# Editing an antibody against a DUF1905 protein

The target is a DUF1905 domain-containing protein from Alphaproteobacteria.

Target sequence: MSYSFTGRLWRWQGEAPASWIFVTLPGDIAFEIKCQVADRRAWGSVAVEARIGATAWHTSLFPEKAAGSYLLPIKASVRKTENLGDGDEATIELTVKG

Starting antibody Fv, with heavy (HC) and light (LC) chains each numbered sequentially: VH: QVQLQESGPGLVKPSETLSLTCTVSGGSDDEDVSILGWIRQPPGKGLEWIGSIYFPFTPYYNPSLKSRVTISVDTSKNQFSLKMNSMTAADTAVYYCARGDDEFDDDDDDDDYEYKIYWGQGTLVTVSS VL: QSALTQPPSVSGAPGQRVAISCTGSSAGFIAGNGVHWYQQLPRTAPKLLIYGSNKRASGVPDRFSGSQSGTSASLVITGLQPEDEADYFCQSLDSSEMHLVFGTGTKVTVL

Computed backbone of the complex, before any changes:
């Protein structure tokens, strides 16, 4: 099952030694994904293939209670290839794995 | 290969603070969010989850332990730690650190995916006068 | 009290089939989150055996299988071997979906 949405890249502001950039999934997409994986995971992450433009990569969605959704990490290599940074918008395609 | 090793004292006096460290070696990319956890097992009994952290996010704790537990991460040393205050004899257990990963084999269009959990060997902590 | 419940023990002769149930105290545990299964040999750390309710971890023989139906999950061992003598734990998430919950554990004895 694949999902498509536009999201804004944002920088994690908490304590961390490295720069972390995420996209917060829209609530309706997050709910649909949660329903799709309801019988498959017991540590909470969701394995996905993500794509921005021509660049695809494997990663995981992580639940975040304060966000009320899932967070998608955007790797530095993907951001460099697609010329994206903090505050930019991207159209993201997700395919749930597993 | 990811390997985890617990270190810390084997004996703790009642009311003192337990401090354990888990050293993670053999990891690949530091760009991925890590799911790190502490689990304990009293002798002859079952497994009890203490807490987890989806680094760099805020930790989640077992509600029955939350008031006295802190989990932290030191990425410069590839370590994450457990502090547990106010130890009692009921806290005597083997303490395990663990790491959960979604792992992907290759990009051959077959969508290979495997979930892995790496455990430390465990360290016995005895709470005794 | 809202732990995942497993039978304390099961036994079988070599070559036989044993099944271990894992039942949640609420419908949200298993039906909403799925189940992992762990094998724990004596004096060792647990080892992931089954993830996502029915997928075998790498290196796990195909005589191990898992399934889920409603609020229950099951681990089945066919062709029971002496080395399968161990403790087995199921694990899911609680209703908050952020807290891990382990089952009460089942000792498998090979006769």
């Amino acid at each position: 099952m694949s999902y498509s949405f536009t999201g804004r890249l944002w920088r994690w502001q908490g304590e961390a030694p490295a720069s972390w950039i995420f996209v917060t999934l829209p609530g309706d997409i997050a709910f649909e994904i949660k329903c799709q994986v309801a019988d498959r995971r017991a540590w909470g992450s969701v394995a996905v293939e993500a794509r921005i433009g021509a660049t695809a990569w494997h990663t995981s969605l992580f639940p975040e209670k304060a966000a009320g959704s899932y967070l998608l990490p955007i790797k530095a290599s993907v951001r460099k290839t697609e010329n994206l940074g903090d505050g930019d918008e991207a159209t993201i395609e997700l395919t749930v794995k597993g | 290969q990811v390997q985890l090793q617990e270190s810390g004292p084997g004996l703790v006096k009642p009311s003192e603070t337990l401090s354990l460290t888990c050293t993670v070696s053999g990891g690949s990319d530091d760009e991925d969010v890590s799911i790190l956890g502490w689990i304990r097992q009293p002798p002859g009994k079952g497994l009890e989850w203490i807490g987890s952290i989806y680094f760099p996010f805020t930790p989640y704790y077992n509600p029955s332990l939350k008031s006295r537990v802190t989990i932290s991460v030191d990425t410069s040393k590839n370590q994450f730690s457990l502090k547990m205050n106010s130890m009692t004899a009921a806290d005597t257990a083997v303490y395990y650190c663990a790491r959960g990963d979604d792992e992907f084999d290759d990009d051959d269009d077959d969508d290979d995916y495997e979930y892995k959990i790496y455990w430390g060997q465990g360290t016995l902590v005895t709470v005794s006068s | 009290q809202s732990a995942l419940t497993q039978p304390p023990s099961v036994s079988g002769a070599p070559g036989q089939r044993v099944a271990i149930s894992c039942t949640g105290s609420s419908a949200g545990f298993i039906a909403g989150n799925g189940v992992h299964w762990y094998q724990q040999l004596p004096r060792t750390a647990p080892k992931l055996l089954i993830y996502g309710s029915n997928k075998r971890a790498s290196g796990v023989p195909d005589r191990f299988s898992g399934s889920q139906s409603g609020t229950s999950a099951s681990l089945v061992i066919t062709g029971l071997q002496p080395e399968d003598e161990a403790d087995y734990f199921c694990q899911s998430l609680d209703s908050s979906e952020m807290h891990l919950v382990f089952g009460t554990g089942t000792k498998v004895t090979v006769l």

All structures and binding changes here are computed predictions, not measurements.

## The heavy-chain loops

The first variant is HC F57S + HC Y60R + HC I117L + LC N33D. HC Phe57 packs on the target's Trp12, Phe22 and Leu71 (residues without a chain label are always the target's). HC Tyr60 grazes Lys65, HC Ile117 rests on Trp43, and LC Asn33 makes backbone hydrogen bonds with Ala38 and Arg41. As modeled, the combination severely impairs binding. No reliable pose emerges, and no single edit can be blamed.

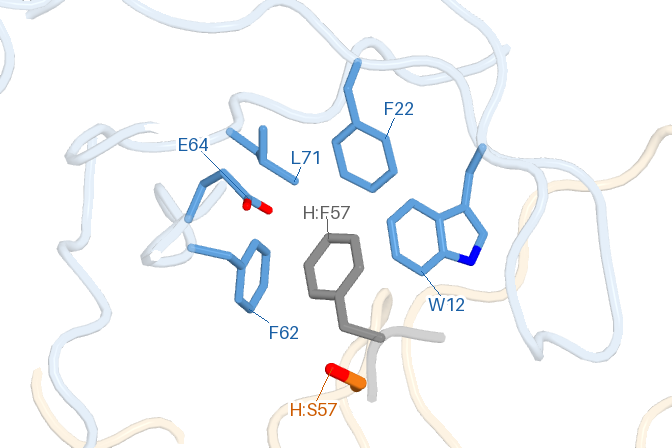
HC F57S near Trp12, Phe22 and Leu71, with the old side chain gray, the new one orange and target residues blue. Dashes in these pictures mark polar contacts in a single prediction; the text follows the consensus of the predictions, so the two can differ.

HC D102S shortens an aspartate that hydrogen-bonds to Ser45 and Ser60 and packs on Ala47. The result is a large predicted affinity loss. Both hydrogen bonds vanish, probably because serine is too short to bridge these hydroxyls.

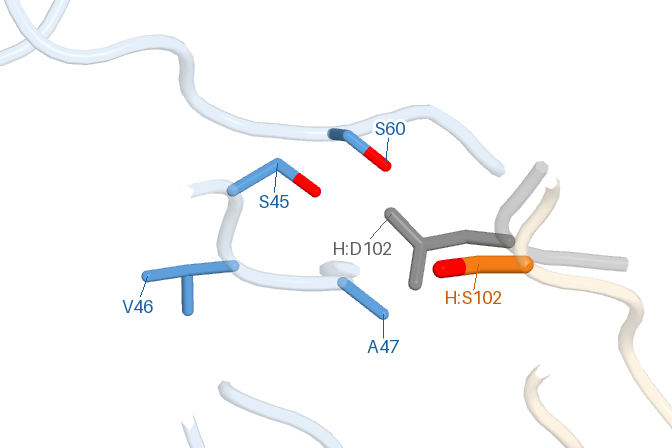
HC D102S beside Ser45, Ala47 and Ser60.

HC F55W + HC F104S changes two rings: HC Phe55 lies on Trp20, and HC Phe104 on Ala47, His58 and Lys97. Its predicted affinity trails the starting design's by far. The tryptophan adds Ala16 and Pro17, while the serine only skims His58 and Lys97. Lost packing there is a plausible cause, though the edits are not separated.

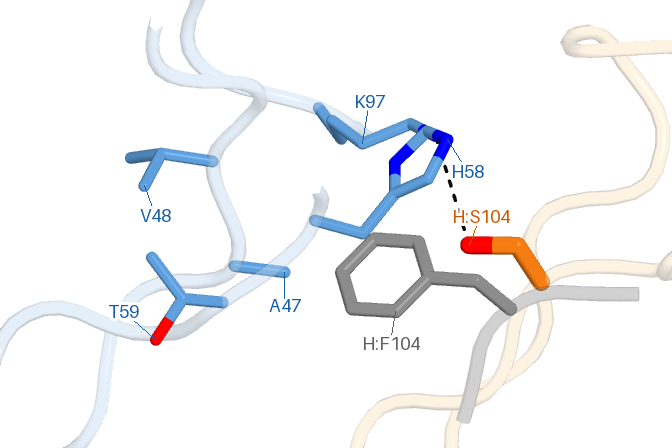
HC F104S near Ala47, His58 and Lys97.

## Around Trp43

LC L100T replaces a leucine packed against Trp43. Predicted affinity goes down. Threonine holds no steady contact, and LC His36 also loses Trp43, suggesting that the leucine helps enclose this large ring.

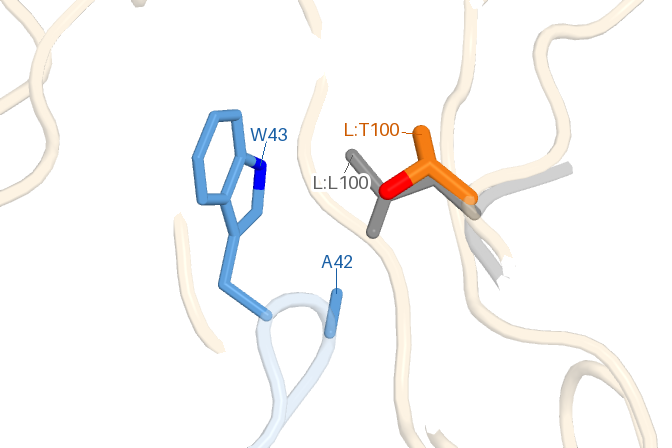
LC L100T next to Ala42 and Trp43.

HC F104L + LC L100R alters both the ring on Ala47, His58 and Lys97 and the leucine on Trp43. The computed effect on binding is strongly negative, and no dependable pose is found. Losing the flat ring or crowding a charge against Trp43 could each be responsible.

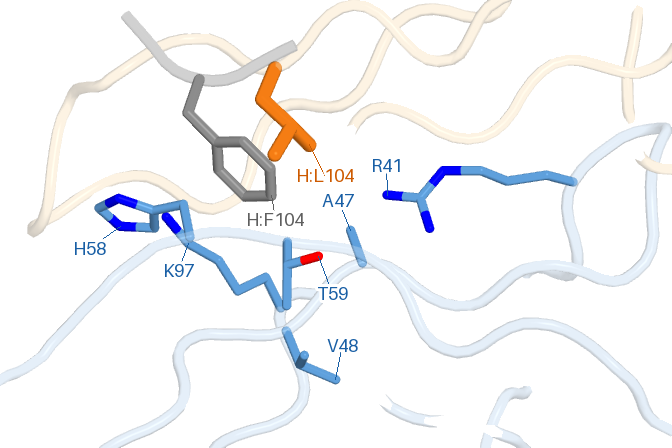
HC F104L near Ala47, His58 and Lys97.

HC Y115E swaps another of Trp43's packing partners for an acid. It appears to enhance binding in the model, giving a new best design so far. The glutamate has no steady target contact, so the contacts don't explain the gain. Its charge may suit nearby Arg40 and Arg41.

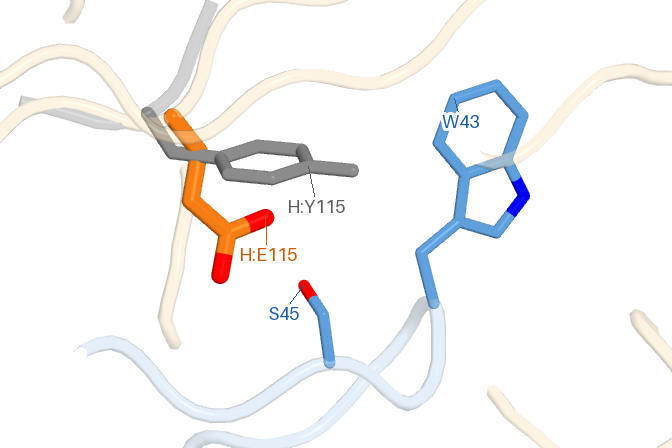
HC Y115E beside Trp43 and Ser45.

## The Trp20 and Arg40 surfaces

With HC Glu115 in place comes HC P56V + HC D111G. HC Pro56 packs on Trp12 and Trp20, while HC Asp111 brushes Lys97 and Gly98. The pair brings a predicted affinity gain, and both edits are carried forward. Valine keeps Trp12, and glycine touches little. Elsewhere, the backbones of HC Glu31 and HC Asp32 now hydrogen-bond to Trp20, and HC Glu31 forms a salt bridge with Arg79. Either edit may let the loops settle differently.

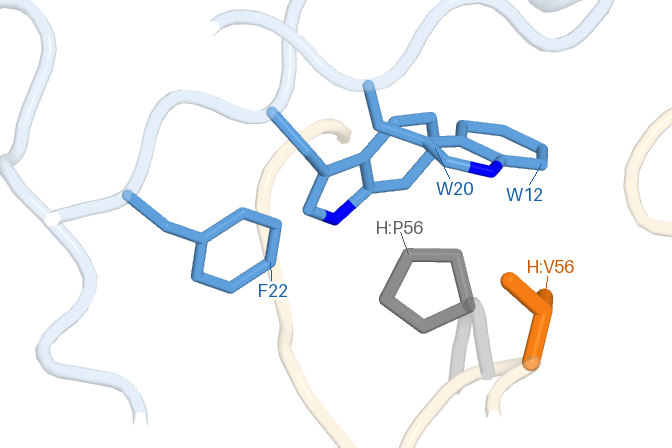
HC P56V among Trp12, Trp20 and Phe22.

LC L93P changes a leucine lying across Arg40, Ala42 and Gly44. Its predicted affinity falls below that of the best design so far. Proline keeps Arg40 and Ala42 but loses Gly44, perhaps through shorter reach or a stiffer backbone.

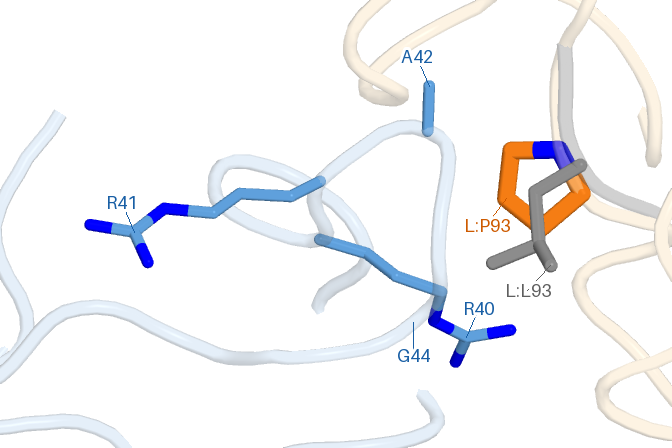
LC L93P beside Arg40, Ala42 and Gly44.

In LC S92R + LC L100P, the original serine grazes Ala42 and the leucine packs on Trp43. Predicted affinity drops sharply. Proline still meets Trp43, but arginine finds no lasting partner, and the heavy chain's bonds to Trp20 and Arg79 disappear. Either edit could be distorting the loop.

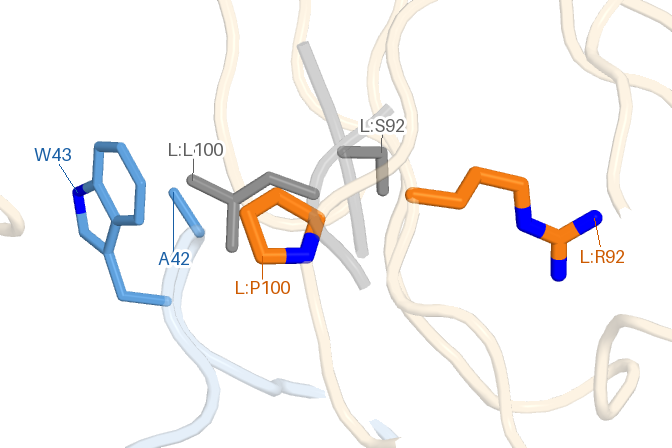
LC S92R + LC L100P near Ala42 and Trp43.

## Lys65 and the edge of Trp43

HC Y60E + HC G100A replaces a tyrosine now packed on Pro63 and Lys65 and a glycine just touching Trp43. The predicted effect on binding is negative. Glutamate forms a salt bridge with Lys65 and alanine packs on Trp43, but the Pro63 contact and the bonds to Trp20 and Arg79 are lost.

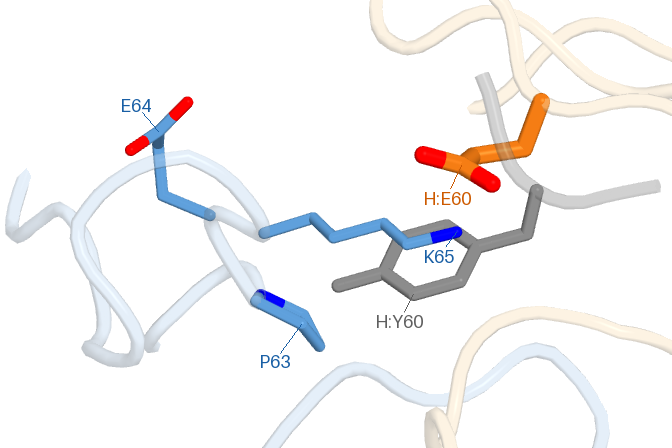
HC Y60E beside Pro63, Glu64 and Lys65.

HC G100A alone adds a methyl group to that glycine beside Trp43. Modeled binding appears essentially unaffected, so the glycine stays. The methyl packs on the ring without evident benefit. This points to HC Y60E for the previous loss: an exposed salt bridge may not replace the tyrosine's packing.

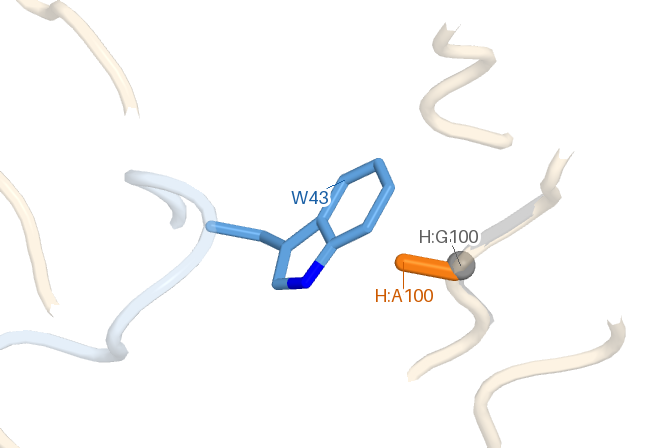
HC G100A next to Trp43.

## Across the strands to Ala76

HC V33P + HC D102N edits a valine on Phe22, Phe62 and Pro73, and the aspartate that bonds to Ser45 and Ser60 and now pairs with Arg41. The outcome is a predicted affinity loss. Proline adds Trp20, while asparagine keeps the Ser45 bond but loses the Ser60 bond and the salt bridge. HC Glu31 also loses its bonds, possibly because proline reshapes their shared loop.

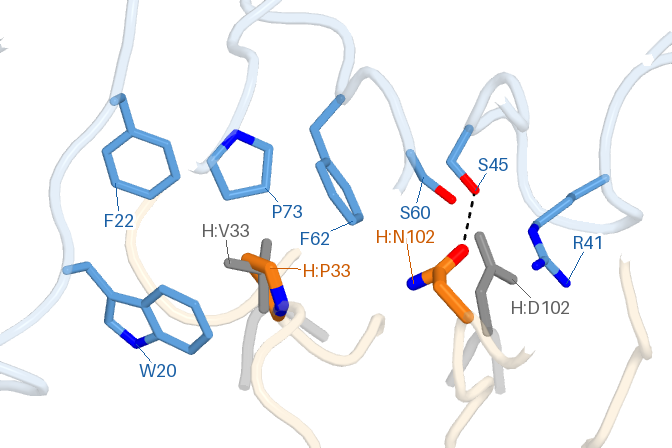
HC V33P + HC D102N with Phe22, Arg41, Ser45, Ser60 and Phe62.

Next is HC E31D + HC E115V. HC Glu31 engages Trp20, Lys75, Ala76 and Arg79, and HC Glu115 now packs on Arg41. Predicted affinity lags far behind the best design so far. The pose shifts, and aspartate retains only Lys75 and Ala76. Valine still touches Arg41 but cannot complement its charge. Either change could matter.

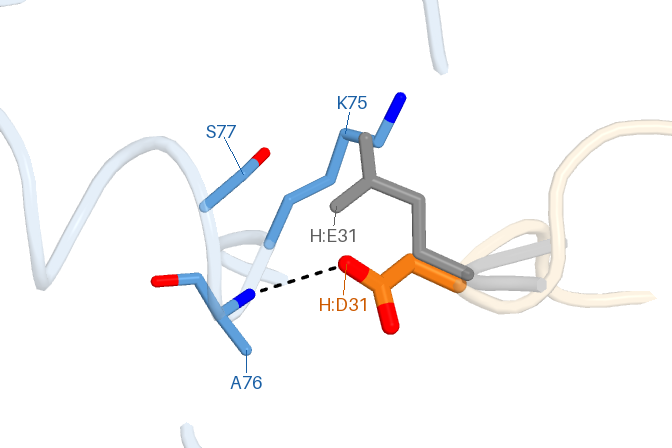
HC E31D near Lys75, Ala76 and Ser77, with the old binder laid onto the new pose.

HC F104W enlarges the ring that now sits on Ala47, His58 and Thr59. Predicted affinity declines. Tryptophan reaches Val48 and Lys97 but leaves Thr59, and the pose moves, breaking the bonds to Trp20 and Arg79. The larger ring may fit only by displacing the antibody.

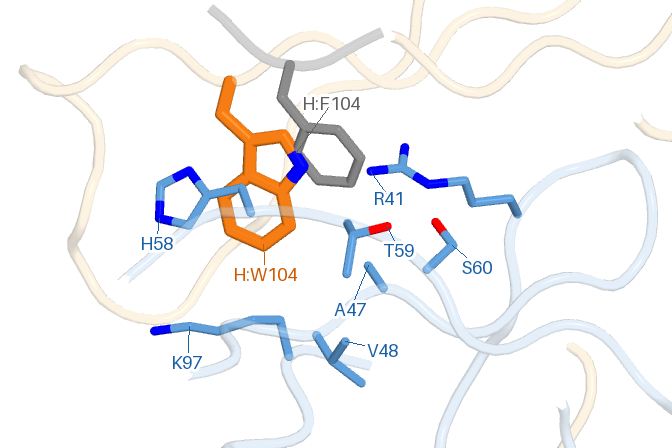
HC F104W among Ala47, Val48, His58, Thr59 and Lys97.

In HC F55P + HC F57L + HC D102N + HC I117V, the two phenylalanines cover the aromatic patch around Trp12 and Phe22. HC Asp102 binds Arg41, Ser45 and Ser60, and HC Ile117 touches Trp43. The computed effect on binding is positive, and all four edits are kept.

In a shifted pose, proline packs on Phe62, leucine on Trp12 and Trp20, and valine on Trp43. Asparagine bonds to both serines, suggesting that this position needs hydrogen bonding more than charge. The smaller hydrophobic residues may seat better, but no edit can be credited individually.

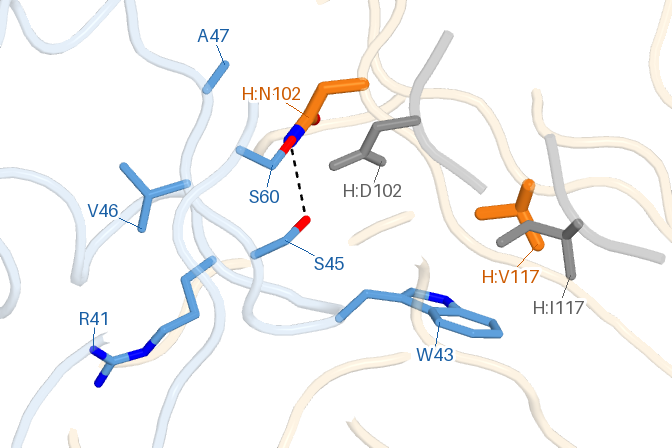
HC D102N + HC I117V near Trp43, Ser45, Ala47 and Ser60.

## His58, Arg40 and Lys75

On this new background, HC F104S + LC G52Y changes the ring on Ala47, His58 and Thr59 and a glycine that skims Arg40. The model suggests impaired binding. Tyrosine packs on Arg40, but serine retains only His58. That lost coverage is a likely contributor, consistent with the other HC Phe104 replacements.

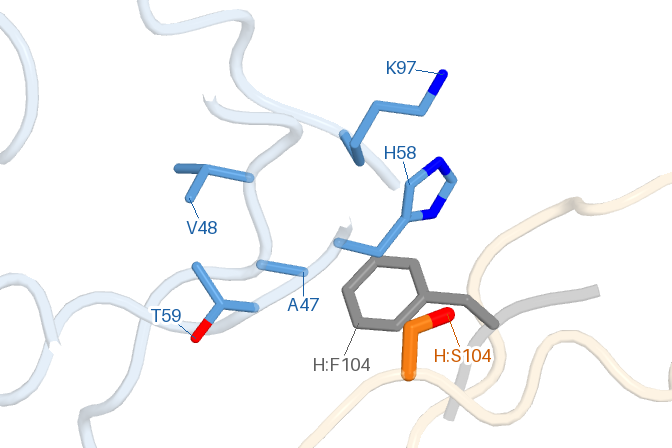
HC F104S beside Ala47, His58 and Thr59.

HC E115D shortens the glutamate, which in this pose only brushes Arg40. It gives a predicted loss of affinity. Aspartate brushes Arg40 too, so the contacts offer little explanation. Glutamate's length may place the charge better.

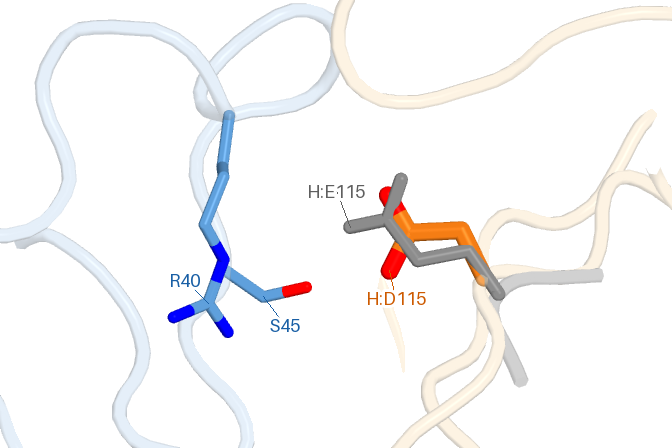
HC E115D near Arg40 and Ser45.

HC E31D alone shortens an acid that now packs on Lys75 and Ala76 and bonds to the Ala76 backbone. Its predicted affinity roughly equals that of the best design so far, and the glutamate stays. Aspartate preserves the Lys75 contact and the hydrogen bond, which may suffice. This casts suspicion on HC E115V in the earlier pairing, although HC Glu31 had more bonds to lose then.

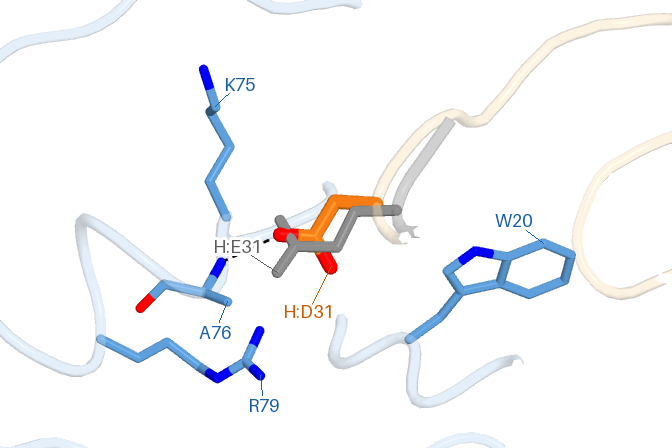
HC E31D with Trp20, Lys75, Ala76 and Arg79.

## What the target wants

The best design overall carries HC F55P + HC P56V + HC F57L + HC D102N + HC D111G + HC Y115E + HC I117V, with the light chain unchanged. It has a confidently modeled interface and far better predicted binding than the start.

Its sequence: VH: QVQLQESGPGLVKPSETLSLTCTVSGGSDDEDVSILGWIRQPPGKGLEWIGSIYPVLTPYYNPSLKSRVTISVDTSKNQFSLKMNSMTAADTAVYYCARGDNEFDDDDDDGDYEEKVYWGQGTLVTVSS VL: QSALTQPPSVSGAPGQRVAISCTGSSAGFIAGNGVHWYQQLPRTAPKLLIYGSNKRASGVPDRFSGSQSGTSASLVITGLQPEDEADYFCQSLDSSEMHLVFGTGTKVTVL

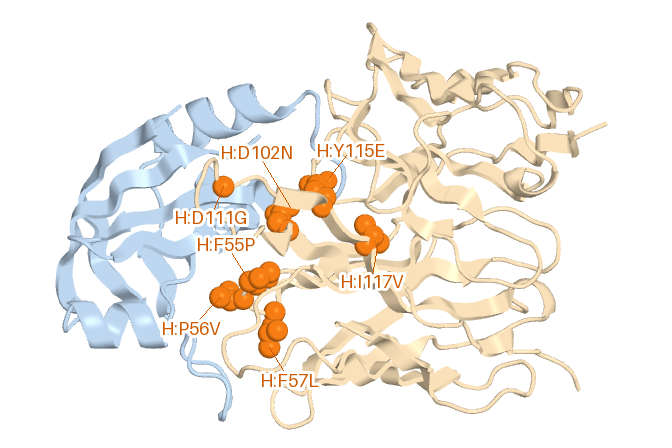
The whole final complex, with the target pale blue, the binder pale orange and side chains that differ from the start as orange spheres.

The predictions favor enclosing Trp43 with aliphatic side chains from HC Ile35, HC Val117, LC Leu93 and LC Leu100, backed by hydrogen bonds from HC Tyr54, LC Tyr38 and LC Gln91. On the strands, they favor phenylalanine at HC 104 over Ala47 and His58, and asparagine or aspartate at HC 102 bridging Ser45 and Ser60.

The aromatic surface of Trp12, Trp20, Phe22 and Phe62 suits compact hydrophobic residues at HC 33 and HC 55 to 57, though these were changed only in combinations. Glutamate is the preferred residue among those tried at HC 115, tyrosine appears useful at HC 60, and either acid serves at HC 31 in the final pose.

The predictions argue against serine at HC 102, resizing HC Phe104, and replacing LC Leu93 or LC Leu100 with proline or, at LC 100, a polar residue. An added contact or salt bridge is not enough if it costs the fit elsewhere.